The target was the ferredoxin-type protein NapF from Alphaproteobacteria, possibly just one domain of it: MSHKPARRSFLRGRFTRSNVMRPPGALTPDDFAETCTKCDACIKACPEAIIFHDEDGLPKVDLAKGECTFCGVCASVCEPEAILPASGWNWRAKPTSSCLNLQGITCRTCEDQCEQRAIRFRPQLNGRADITFDSDSCIGCGACAAACPAGAVAFHQVTPQHSEEKPC

The starting design was a 77-residue minibinder: QFFIRLLEKYSEPEEFAKLIKIMHRIFRRLGLSEKAREFGMSASFYERAKKKGNKKEMRYYEGILRNIEEIFLKKLQ

Modelled complex:
């Protein structure tokens, strides 16, 4: 058990794509890459048309193109079972520096789109508002990103470190 | 039984995707976003079970869909 192929640059690139957003329910990055047959069934079937090819031809989700409704269609059409019924989705939204509020333009579009109420405006003394994203309330659906006029919503992975803390 | 008739009528892949998208929007407008997610998942796997001829799974997801339908119809009243 001594092979560490991730040292070559193209293998490092494949290894680092462990941060690629796969359809909800996708296997772990290495297992997904080994199991997916690149049949494009999930891409063709996605009702929101948000699944595209990554650099290796594997399916990736782009939430800037539309929200994920967690409908399970991608899992239901995945014959090799590289995508299974989702039990967890660890992507959460965060704002970027491109946010219009940082440019002095009031915008509440992402707050209006967020049904989880995970996005809040916070008043500033200068008459502007900051915007905050609560990763604990966020479900990672991307409705905020798809609606953002400046493309100022990014996604990050969360870990279950906070699962050991009791809620209030 | 209304949801099952919809799924039978719109079972072709392109039509099914449109149905899922439309139903999600309707659920959300009714304030039923969690049920929208449950509907999508249950409808998707009902269709998969039907394509594979798995009648036991079809009955399982049909039961969930009937439950969601009751809630949906009450909200329309």
């Amino acid at each position: 058990m001594s092979h560490k192929p991730a040292r070559r640059s193209f293998l490092r690139g494949r290894f680092t794509r462990s941060n690629v957003m796969r359809p909800p329910g996708a296997l772990t990055p290495d297992d997904f890459a080994e199991t997916c047959t690149k049949c494009d069934a999930c891409i063709k079937a996605c009702p929101e048309a948000i699944i595209f090819h990554d650099e290796d031809g594997l399916p990736k989700v782009d939430l800037a193109k539309g929200e994920c409704t967690f409908c399970g269609v991608c899992a239901s059409v995945c014959e090799p079972e590289a995508i299974l019924p989702a039990s967890g989705w660890n992507w959460r939204a965060k704002p970027t520096s491109s946010c219009l509020n940082l440019q002095g333009i009031t915008c509440r579009t992402c707050e209006d789109q967020c049904e989880q109420r995970a996005i809040r405006f916070r008043p500033q003394l200068n008459g502007r508002a900051d915007i905050t994203f609560d990763s604990d309330s966020c479900i990672g659906c991307g409705a905020c990103a798809a609606a953002c006029p400046a493309g100022a919503v990014a996604f990050h992975q969360v870990t279950p470190q906070h699962s050991e803390e009791k809620p209030c | 039984q209304f949801f099952i008739r919809l799924l039978e009528k719109y079972s072709e892949p392109e039509e099914f995707a449109k149905l899922i998208k439309i139903m999600h929007r309707i659920f959300r407008r009714l304030g039923l976003s969690e049920k929208a997610r449950e509907f999508g998942m249950s409808a998707s796997f009902y269709e998969r079970a039907k394509k594979k001829g798995n009648k036991k799974e079809m009955r399982y997801y049909e039961g969930i869909l009937r439950n969601i339908e009751e809630i949906f119809l009450k909200k329309l009243q």

Let's begin with the site. The target presented loops containing Pro47 and Thr69 through Gly72, beside a helix carrying Val73, Ala75 and Ser76. Around them lay acidic residues, including Glu67, Glu81 and Glu115. The binder met this surface with its second and third helices. All the structures and outcomes I'll describe were computed, and none was measured.

## Design 1: Met41Ala and Phe45His

In the binder's third helix, Met41 rested on the target's Gly72 and made a backbone hydrogen bond to Cys71, while Phe45 covered Ala75, Ser76 and Pro85. My read on replacing both: probably a large loss in predicted affinity. Ala41 only grazed the target, and His45 kept just Pro85. Smaller side chains probably left this patch poorly filled.

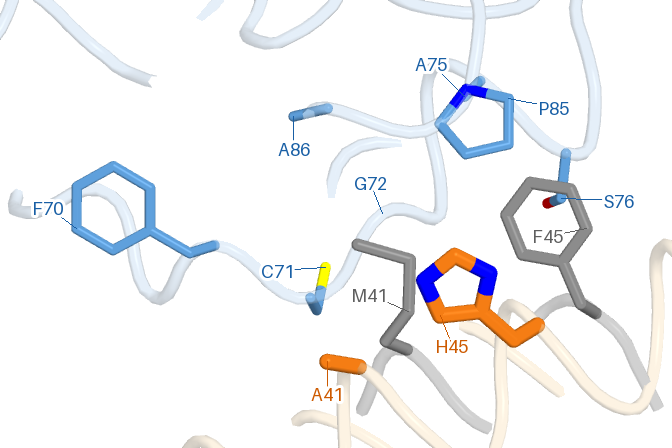
Met41Ala and Phe45His near the target's Cys71 and Pro85, with old side chains gray, new ones orange and target residues blue. The close-ups each come from a single predicted structure, whose polar contacts are dashed; a bond that most other predictions lack is treated as absent in the text.

## Design 2: Phe16Met and Phe45Leu

Phe16, in the second helix, only brushed the target's Val73, and Phe45 lay across Ala75, Ser76 and Pro85. Grafting these changes onto the working design loosened its predicted grip. Met16 settled against Val73, but Leu45 held only Pro85. Leucine is hydrophobic too, so the ring's breadth may have mattered.

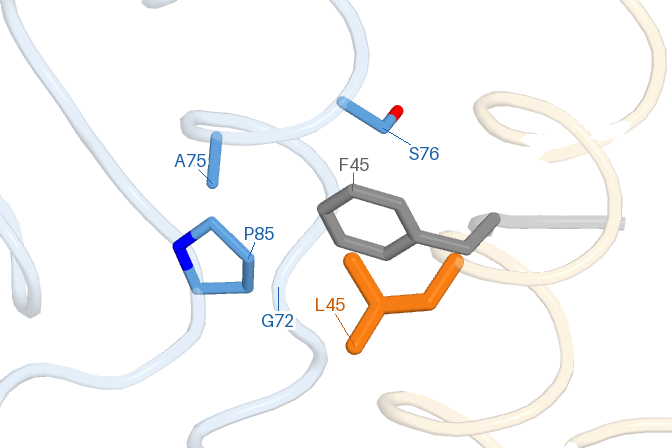
Phe45Leu beside the target's Ala75, Ser76 and Pro85.

## Design 3: Ala17Ile and Arg48Thr

Ala17 sat against the target's Pro47. Arg48 touched Ser76, hydrogen-bonded to the Ala75 backbone and formed a salt bridge with Glu81. When the pair was modeled, the complex was strongly destabilized. No reliable pose emerged, but threonine lacks arginine's reach and charge, and isoleucine may have crowded Pro47.

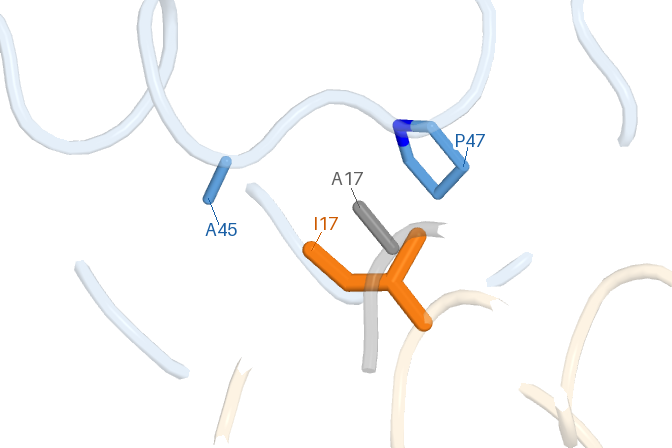
Ala17Ile beside the target's Ala45 and Pro47.

## Design 4: Arg28Tyr and Gly40Ile

Arg28 formed salt bridges with the target's Glu67 and Glu115, while Gly40 lay just within reach of Cys71. Here the changes sharply lowered predicted binding, and the binder's placement became uncertain. Losing a positive charge between two glutamates could explain that, as could adding bulk where glycine had been.

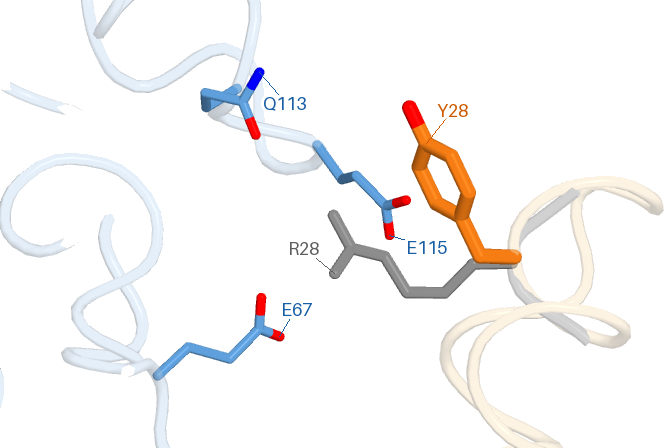
Arg28Tyr laid onto the working design's pose, near the target's Glu67 and Glu115.

## Design 5: Arg28Asn and Phe45Ile

These changes replaced the arginine bridging the target's Glu67 and Glu115 and the ring covering Ala75, Ser76 and Pro85. Modeling suggested that the binder lost much of its affinity. With no dependable pose, I can only infer that asparagine was too short and neutral, or isoleucine a poor substitute for a flat ring.

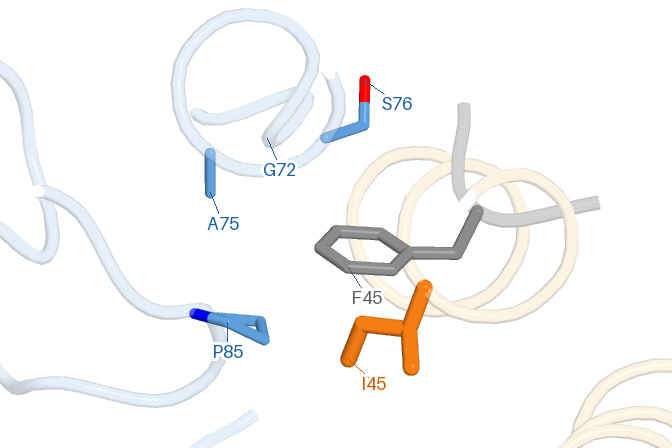
Phe45Ile near the target's Ala75, Ser76 and Pro85.

## Design 6: Ser33Lys and Ser44His

Ser33 hydrogen-bonded to the target's Glu115. Ser44 bonded to the Cys71 backbone and touched Val73. Binding-wise, this variant was predicted to be severely impaired, and it found no settled position. Serine can hydrogen-bond at very close quarters, where larger side chains may not have fitted.

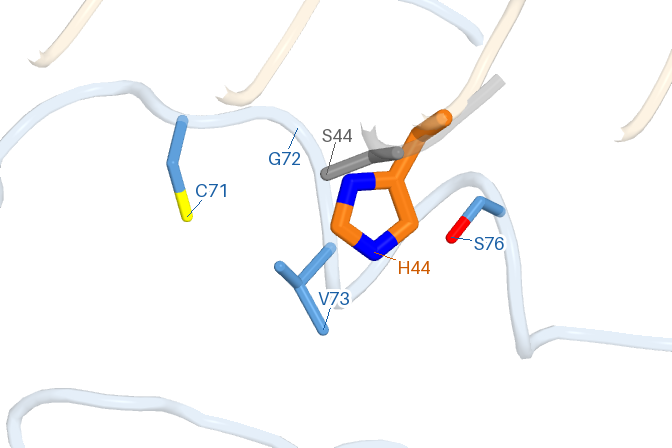
Ser44His beside the target's Cys71, Gly72 and Val73.

## Design 7: Gly40Lys and Arg48Glu

Gly40 skimmed the target's Cys71, and Arg48 engaged Ala75, Ser76 and Glu81. My read on this pair: probably a steep drop in predicted affinity. The binding arrangement was unresolved, but reversing the charge facing Glu81 plausibly turned attraction into repulsion, and lysine may have lacked room.

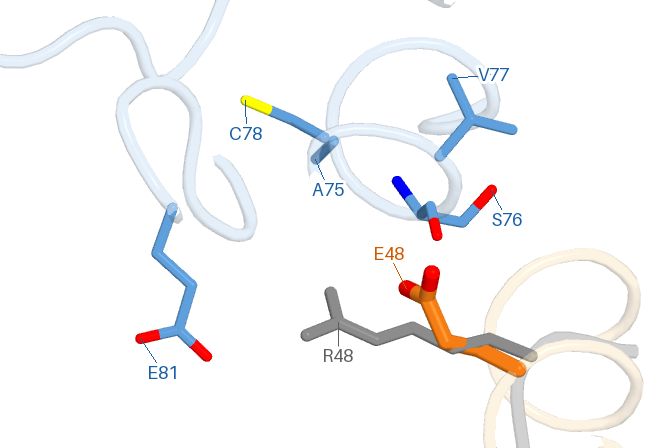
Arg48Glu laid onto the working design's pose, near the target's Ser76 and Glu81.

## Design 8: Lys21Val and Arg37Phe

Lys21 lay along the target's Pro47 and Glu48, and Arg37 leaned on Phe70. Grafting in both changes greatly loosened the predicted grip, leaving no trustworthy pose. Each swapped a flexible, positive side chain for a stiffer hydrophobic one, which may have suited this acidic surface poorly.

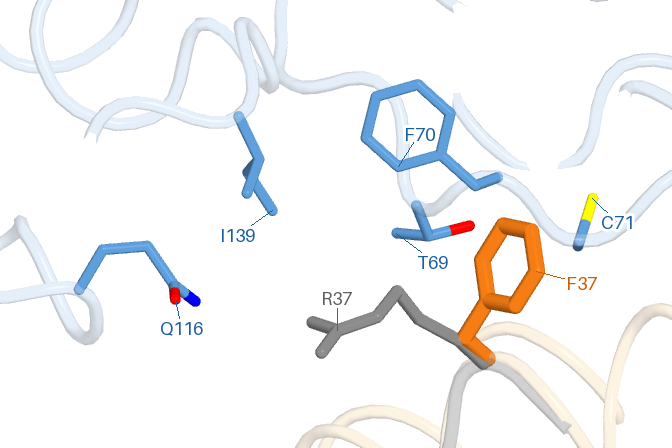
Arg37Phe laid onto the working design's pose, near the target's Phe70, Gln116 and Ile139.

## Design 9: Ser33Ala and Arg48Asn

Ser33 hydrogen-bonded to the target's Glu115, and Arg48 reached Glu81 and the Ala75 backbone. When these changes were modeled, the complex was markedly destabilized and its geometry unclear. Alanine has no hydroxyl and asparagine no charge, so polar links on both sides of the site were probably lost.

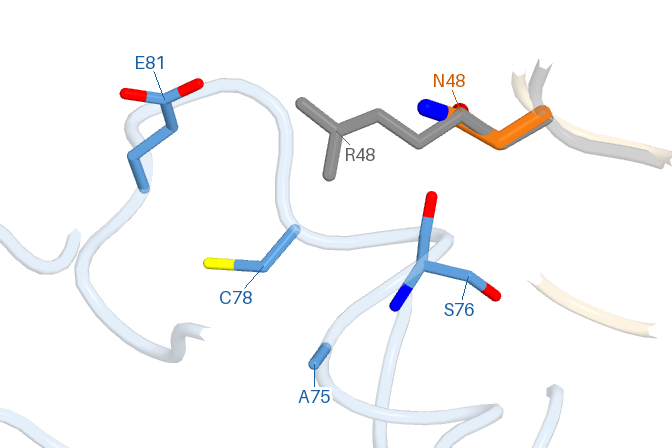
Arg48Asn laid onto the working design's pose, near the target's Ala75 and Glu81.

## Design 10: Met41Ile and Arg48His

Met41 contacted the target's Cys71 and Gly72, and Arg48 contacted Ala75, Ser76 and Glu81. Here the pair lowered predicted binding considerably. Ile41 hardly reached Phe70 and Cys71, and His48 only grazed Glu81. As with Ala41, the backbone hydrogen bond vanished, suggesting that methionine helped position the main chain.

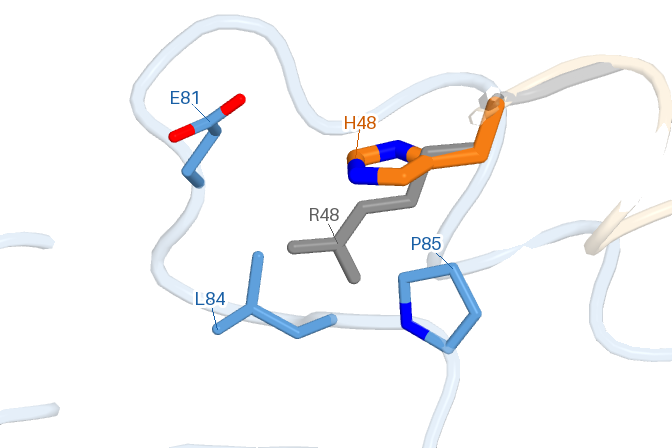
Arg48His near the target's Glu81 and Pro85, with the old binder laid onto the new pose.

## Design 11: Ala17Asn and Phe45Glu

Ala17 touched the target's Pro47, and Phe45 spanned Ala75, Ser76 and Pro85. Modeling suggested that, with both replaced, the binder lost a great deal of affinity. No clear pose formed. Polar groups against these largely nonpolar patches would probably shed water without finding compensating partners.

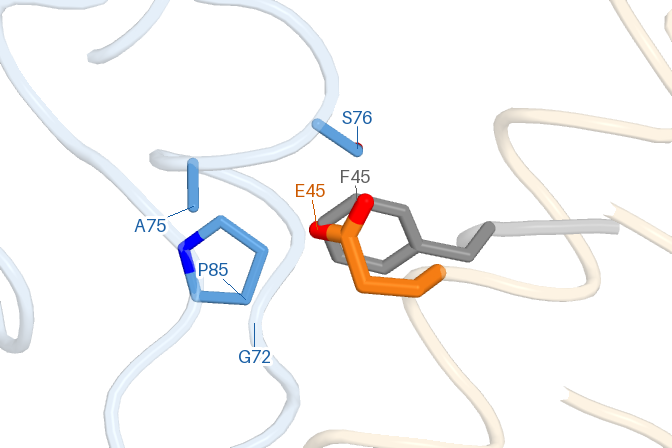
Phe45Glu near the target's Ala75, Ser76 and Pro85.

## Design 12: Lys21Arg and Phe45Glu

Lys21 rested on the target's Pro47 and Glu48, and Phe45 on the patch around Pro85. Binding-wise, the modeled variant was badly impaired and could not be placed reliably. I suspect the glutamate, since arginine preserved the charge, though this pairing could not separate them.

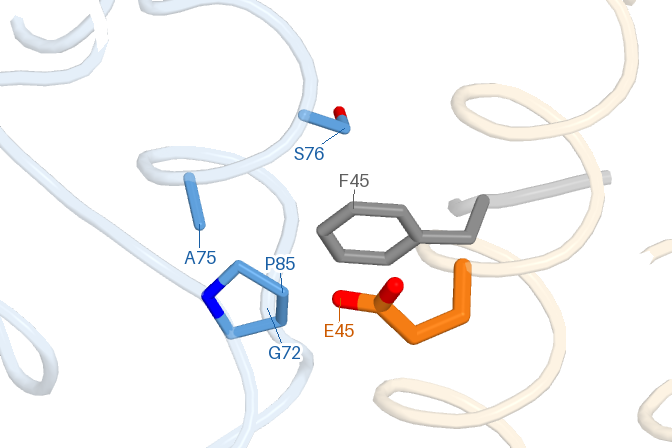
Phe45Glu beside the target's Gly72, Ala75 and Pro85.

## Design 13: Lys21Glu and Ser44Arg

Lys21 neighbored the target's Glu48, and Ser44 tucked against Cys71 and Val73. My read on these changes: probably a major loss in predicted affinity. Without a credible pose, the candidate explanations were repulsion from Glu48 and, as with histidine, too much bulk at binder position 44.

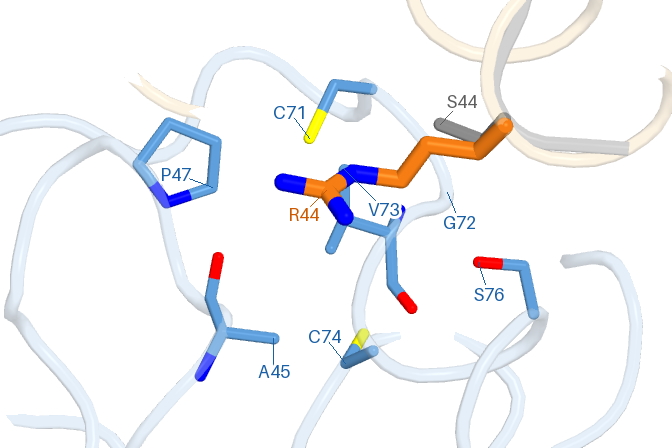
Ser44Arg laid onto the working design's pose, near the target's Cys71 and Val73.

## Design 14: Lys21Phe and Phe45Tyr

Lys21 touched the target's Pro47 and Glu48, while Phe45 touched Ala75, Ser76 and Pro85. Grafting these on weakened the predicted grip drastically, and no convincing pose remained. Tyrosine kept the ring, so either its hydroxyl was unwelcome or replacing the lysine did the damage.

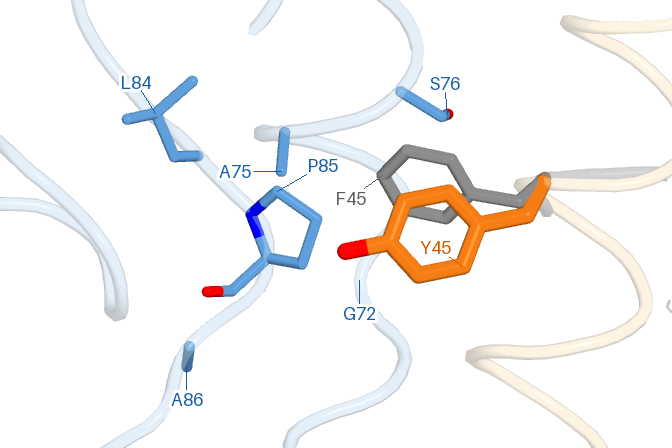
Phe45Tyr laid onto the working design's pose, near the target's Ala75, Leu84 and Pro85.

## Design 15: Ala17Leu and Lys21Arg

Both original residues contacted the target's Pro47, with Lys21 also reaching Glu48. When the changes were modeled, the complex was substantially destabilized. Arg21 hydrogen-bonded to the Pro47 backbone but left Glu48, and Leu17 met Val73 instead of Pro47. Like isoleucine and asparagine, leucine may have been too large here.

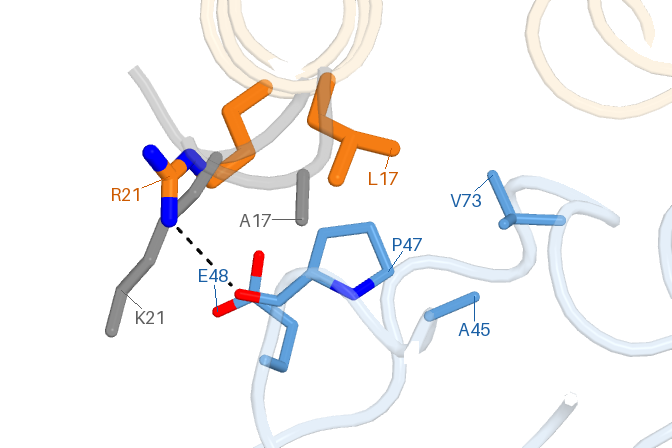
Ala17Leu and Lys21Arg near the target's Pro47, Glu48 and Val73.

## Design 16: Ser11Pro and Phe16Tyr

Ser11 sat in a binder loop without lasting target contact, and Phe16 brushed the target's Val73. Here the changes raised predicted binding, and this became the working design. Tyr16 pressed on Val73 and hydrogen-bonded to Ser76. The binder's Pro13 and Ala17 gained contacts with Val77 and Val73, respectively, and Lys21 bonded to the Pro47 backbone, although Ile20 and Arg37 lost their packing. The new hydroxyl plausibly helped, but Pro11, still off the interface, may have contributed by stiffening its loop.

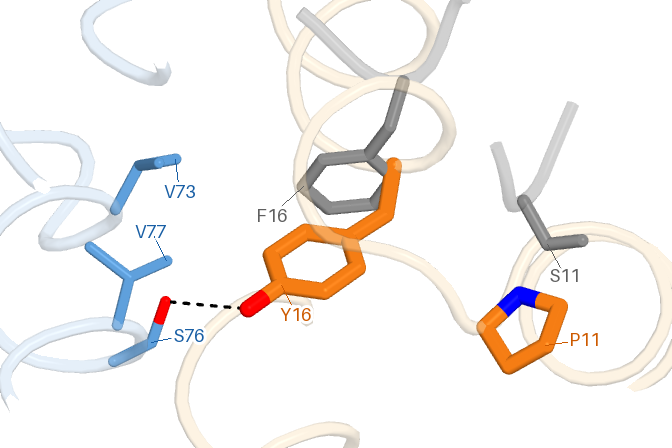
Phe16Tyr and Ser11Pro, shown with the target's Val73, Ser76 and Val77.

## Design 17: Gly40Asp and Lys52Arg

In the new working design, Gly40 still skimmed the target's Cys71, and Lys52 formed a salt bridge with Glu81. Modeling suggested that, upon these changes, the binder lost considerable affinity. Arg52 kept its bridge and Asp40 pressed on Cys71, but Ser44 lost its links to Gly72 and the Val73 backbone, and Arg48 let go of Glu81. A side chain at position 40 may have nudged the helix out of place.

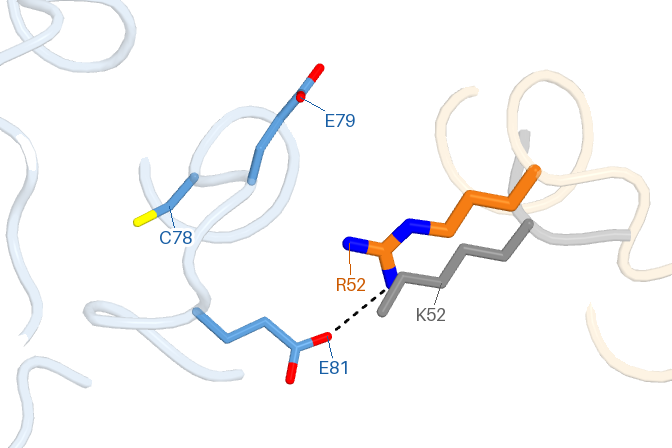
Lys52Arg near the target's Glu79 and Glu81.

## Design 18: Glu47Val and Lys51Arg

Neither Glu47 nor Lys51, in the binder's third helix, held a persistent target contact. Binding-wise, the variant was predicted to be improved, and both changes were kept. Arg51 hydrogen-bonded to the target's Ser76 backbone, while Arg37 regained Phe70 and Met41 regained Gly72, which Ser44 left. Arginine's reach probably helped. Val47 stayed off the interface, though removing a negative charge near an acidic target could also have mattered.

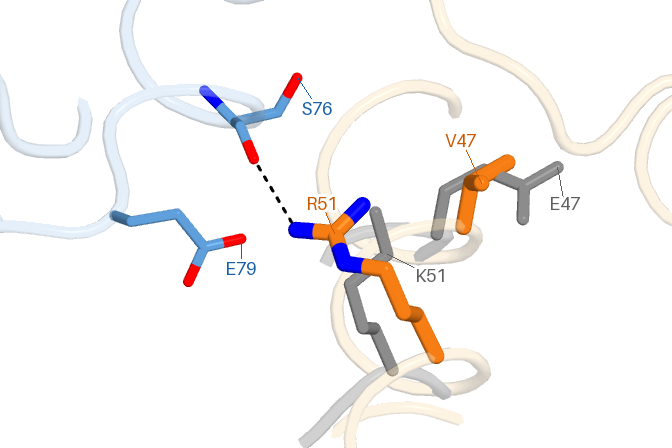
Lys51Arg and Glu47Val, shown with the target's Ser76 and Glu79.

## What the target wants

The best design overall carried Ser11Pro, Phe16Tyr, Glu47Val and Lys51Arg. It had a confidently modeled interface and was predicted to bind far better than the start.

Its sequence was: QFFIRLLEKYPEPEEYAKLIKIMHRIFRRLGLSEKAREFGMSASFYVRAKRKGNKKEMRYYEGILRNIEEIFLKKLQ

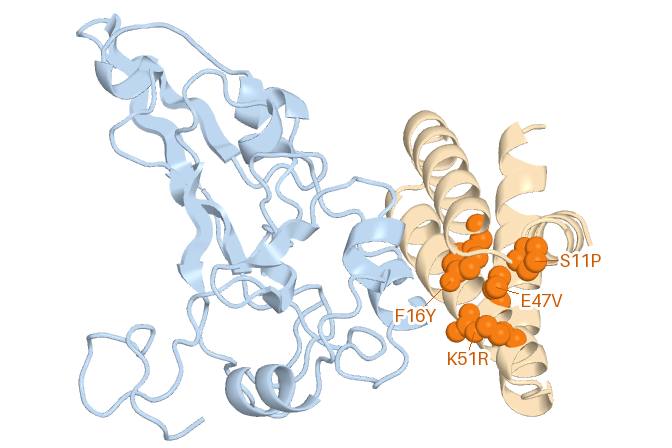
The whole final complex, with the target pale blue, the binder pale orange and side chains differing from the start as orange spheres.

Because changes always came in pairs, my advice on any single position is an inference. At the center, the predictions favored the binder's Met41 against the target's Cys71 and Gly72, and Phe45 across Ala75, Ser76 and Pro85. They favored small residues where the chains came close, at Ala17, Gly40 and Ser44. Around the rim, they favored long, positive side chains: Lys21 by the target's Pro47 and Glu48, Arg28 by Glu67 and Glu115, and Arg48 and Lys52 by Glu81. Ser33 added a hydrogen bond to Glu115, while His24 and Arg37 rested on Thr69 and Phe70.

The predicted gains came with changes at the edge, where Tyr16 and Arg51 each found a hydrogen bond to the target's Ser76. So the predictions favor extending the interface there, while avoiding bulk in the tight spots, replacements for the central methionine and phenylalanine, and loss or reversal of the charges facing the target's glutamates.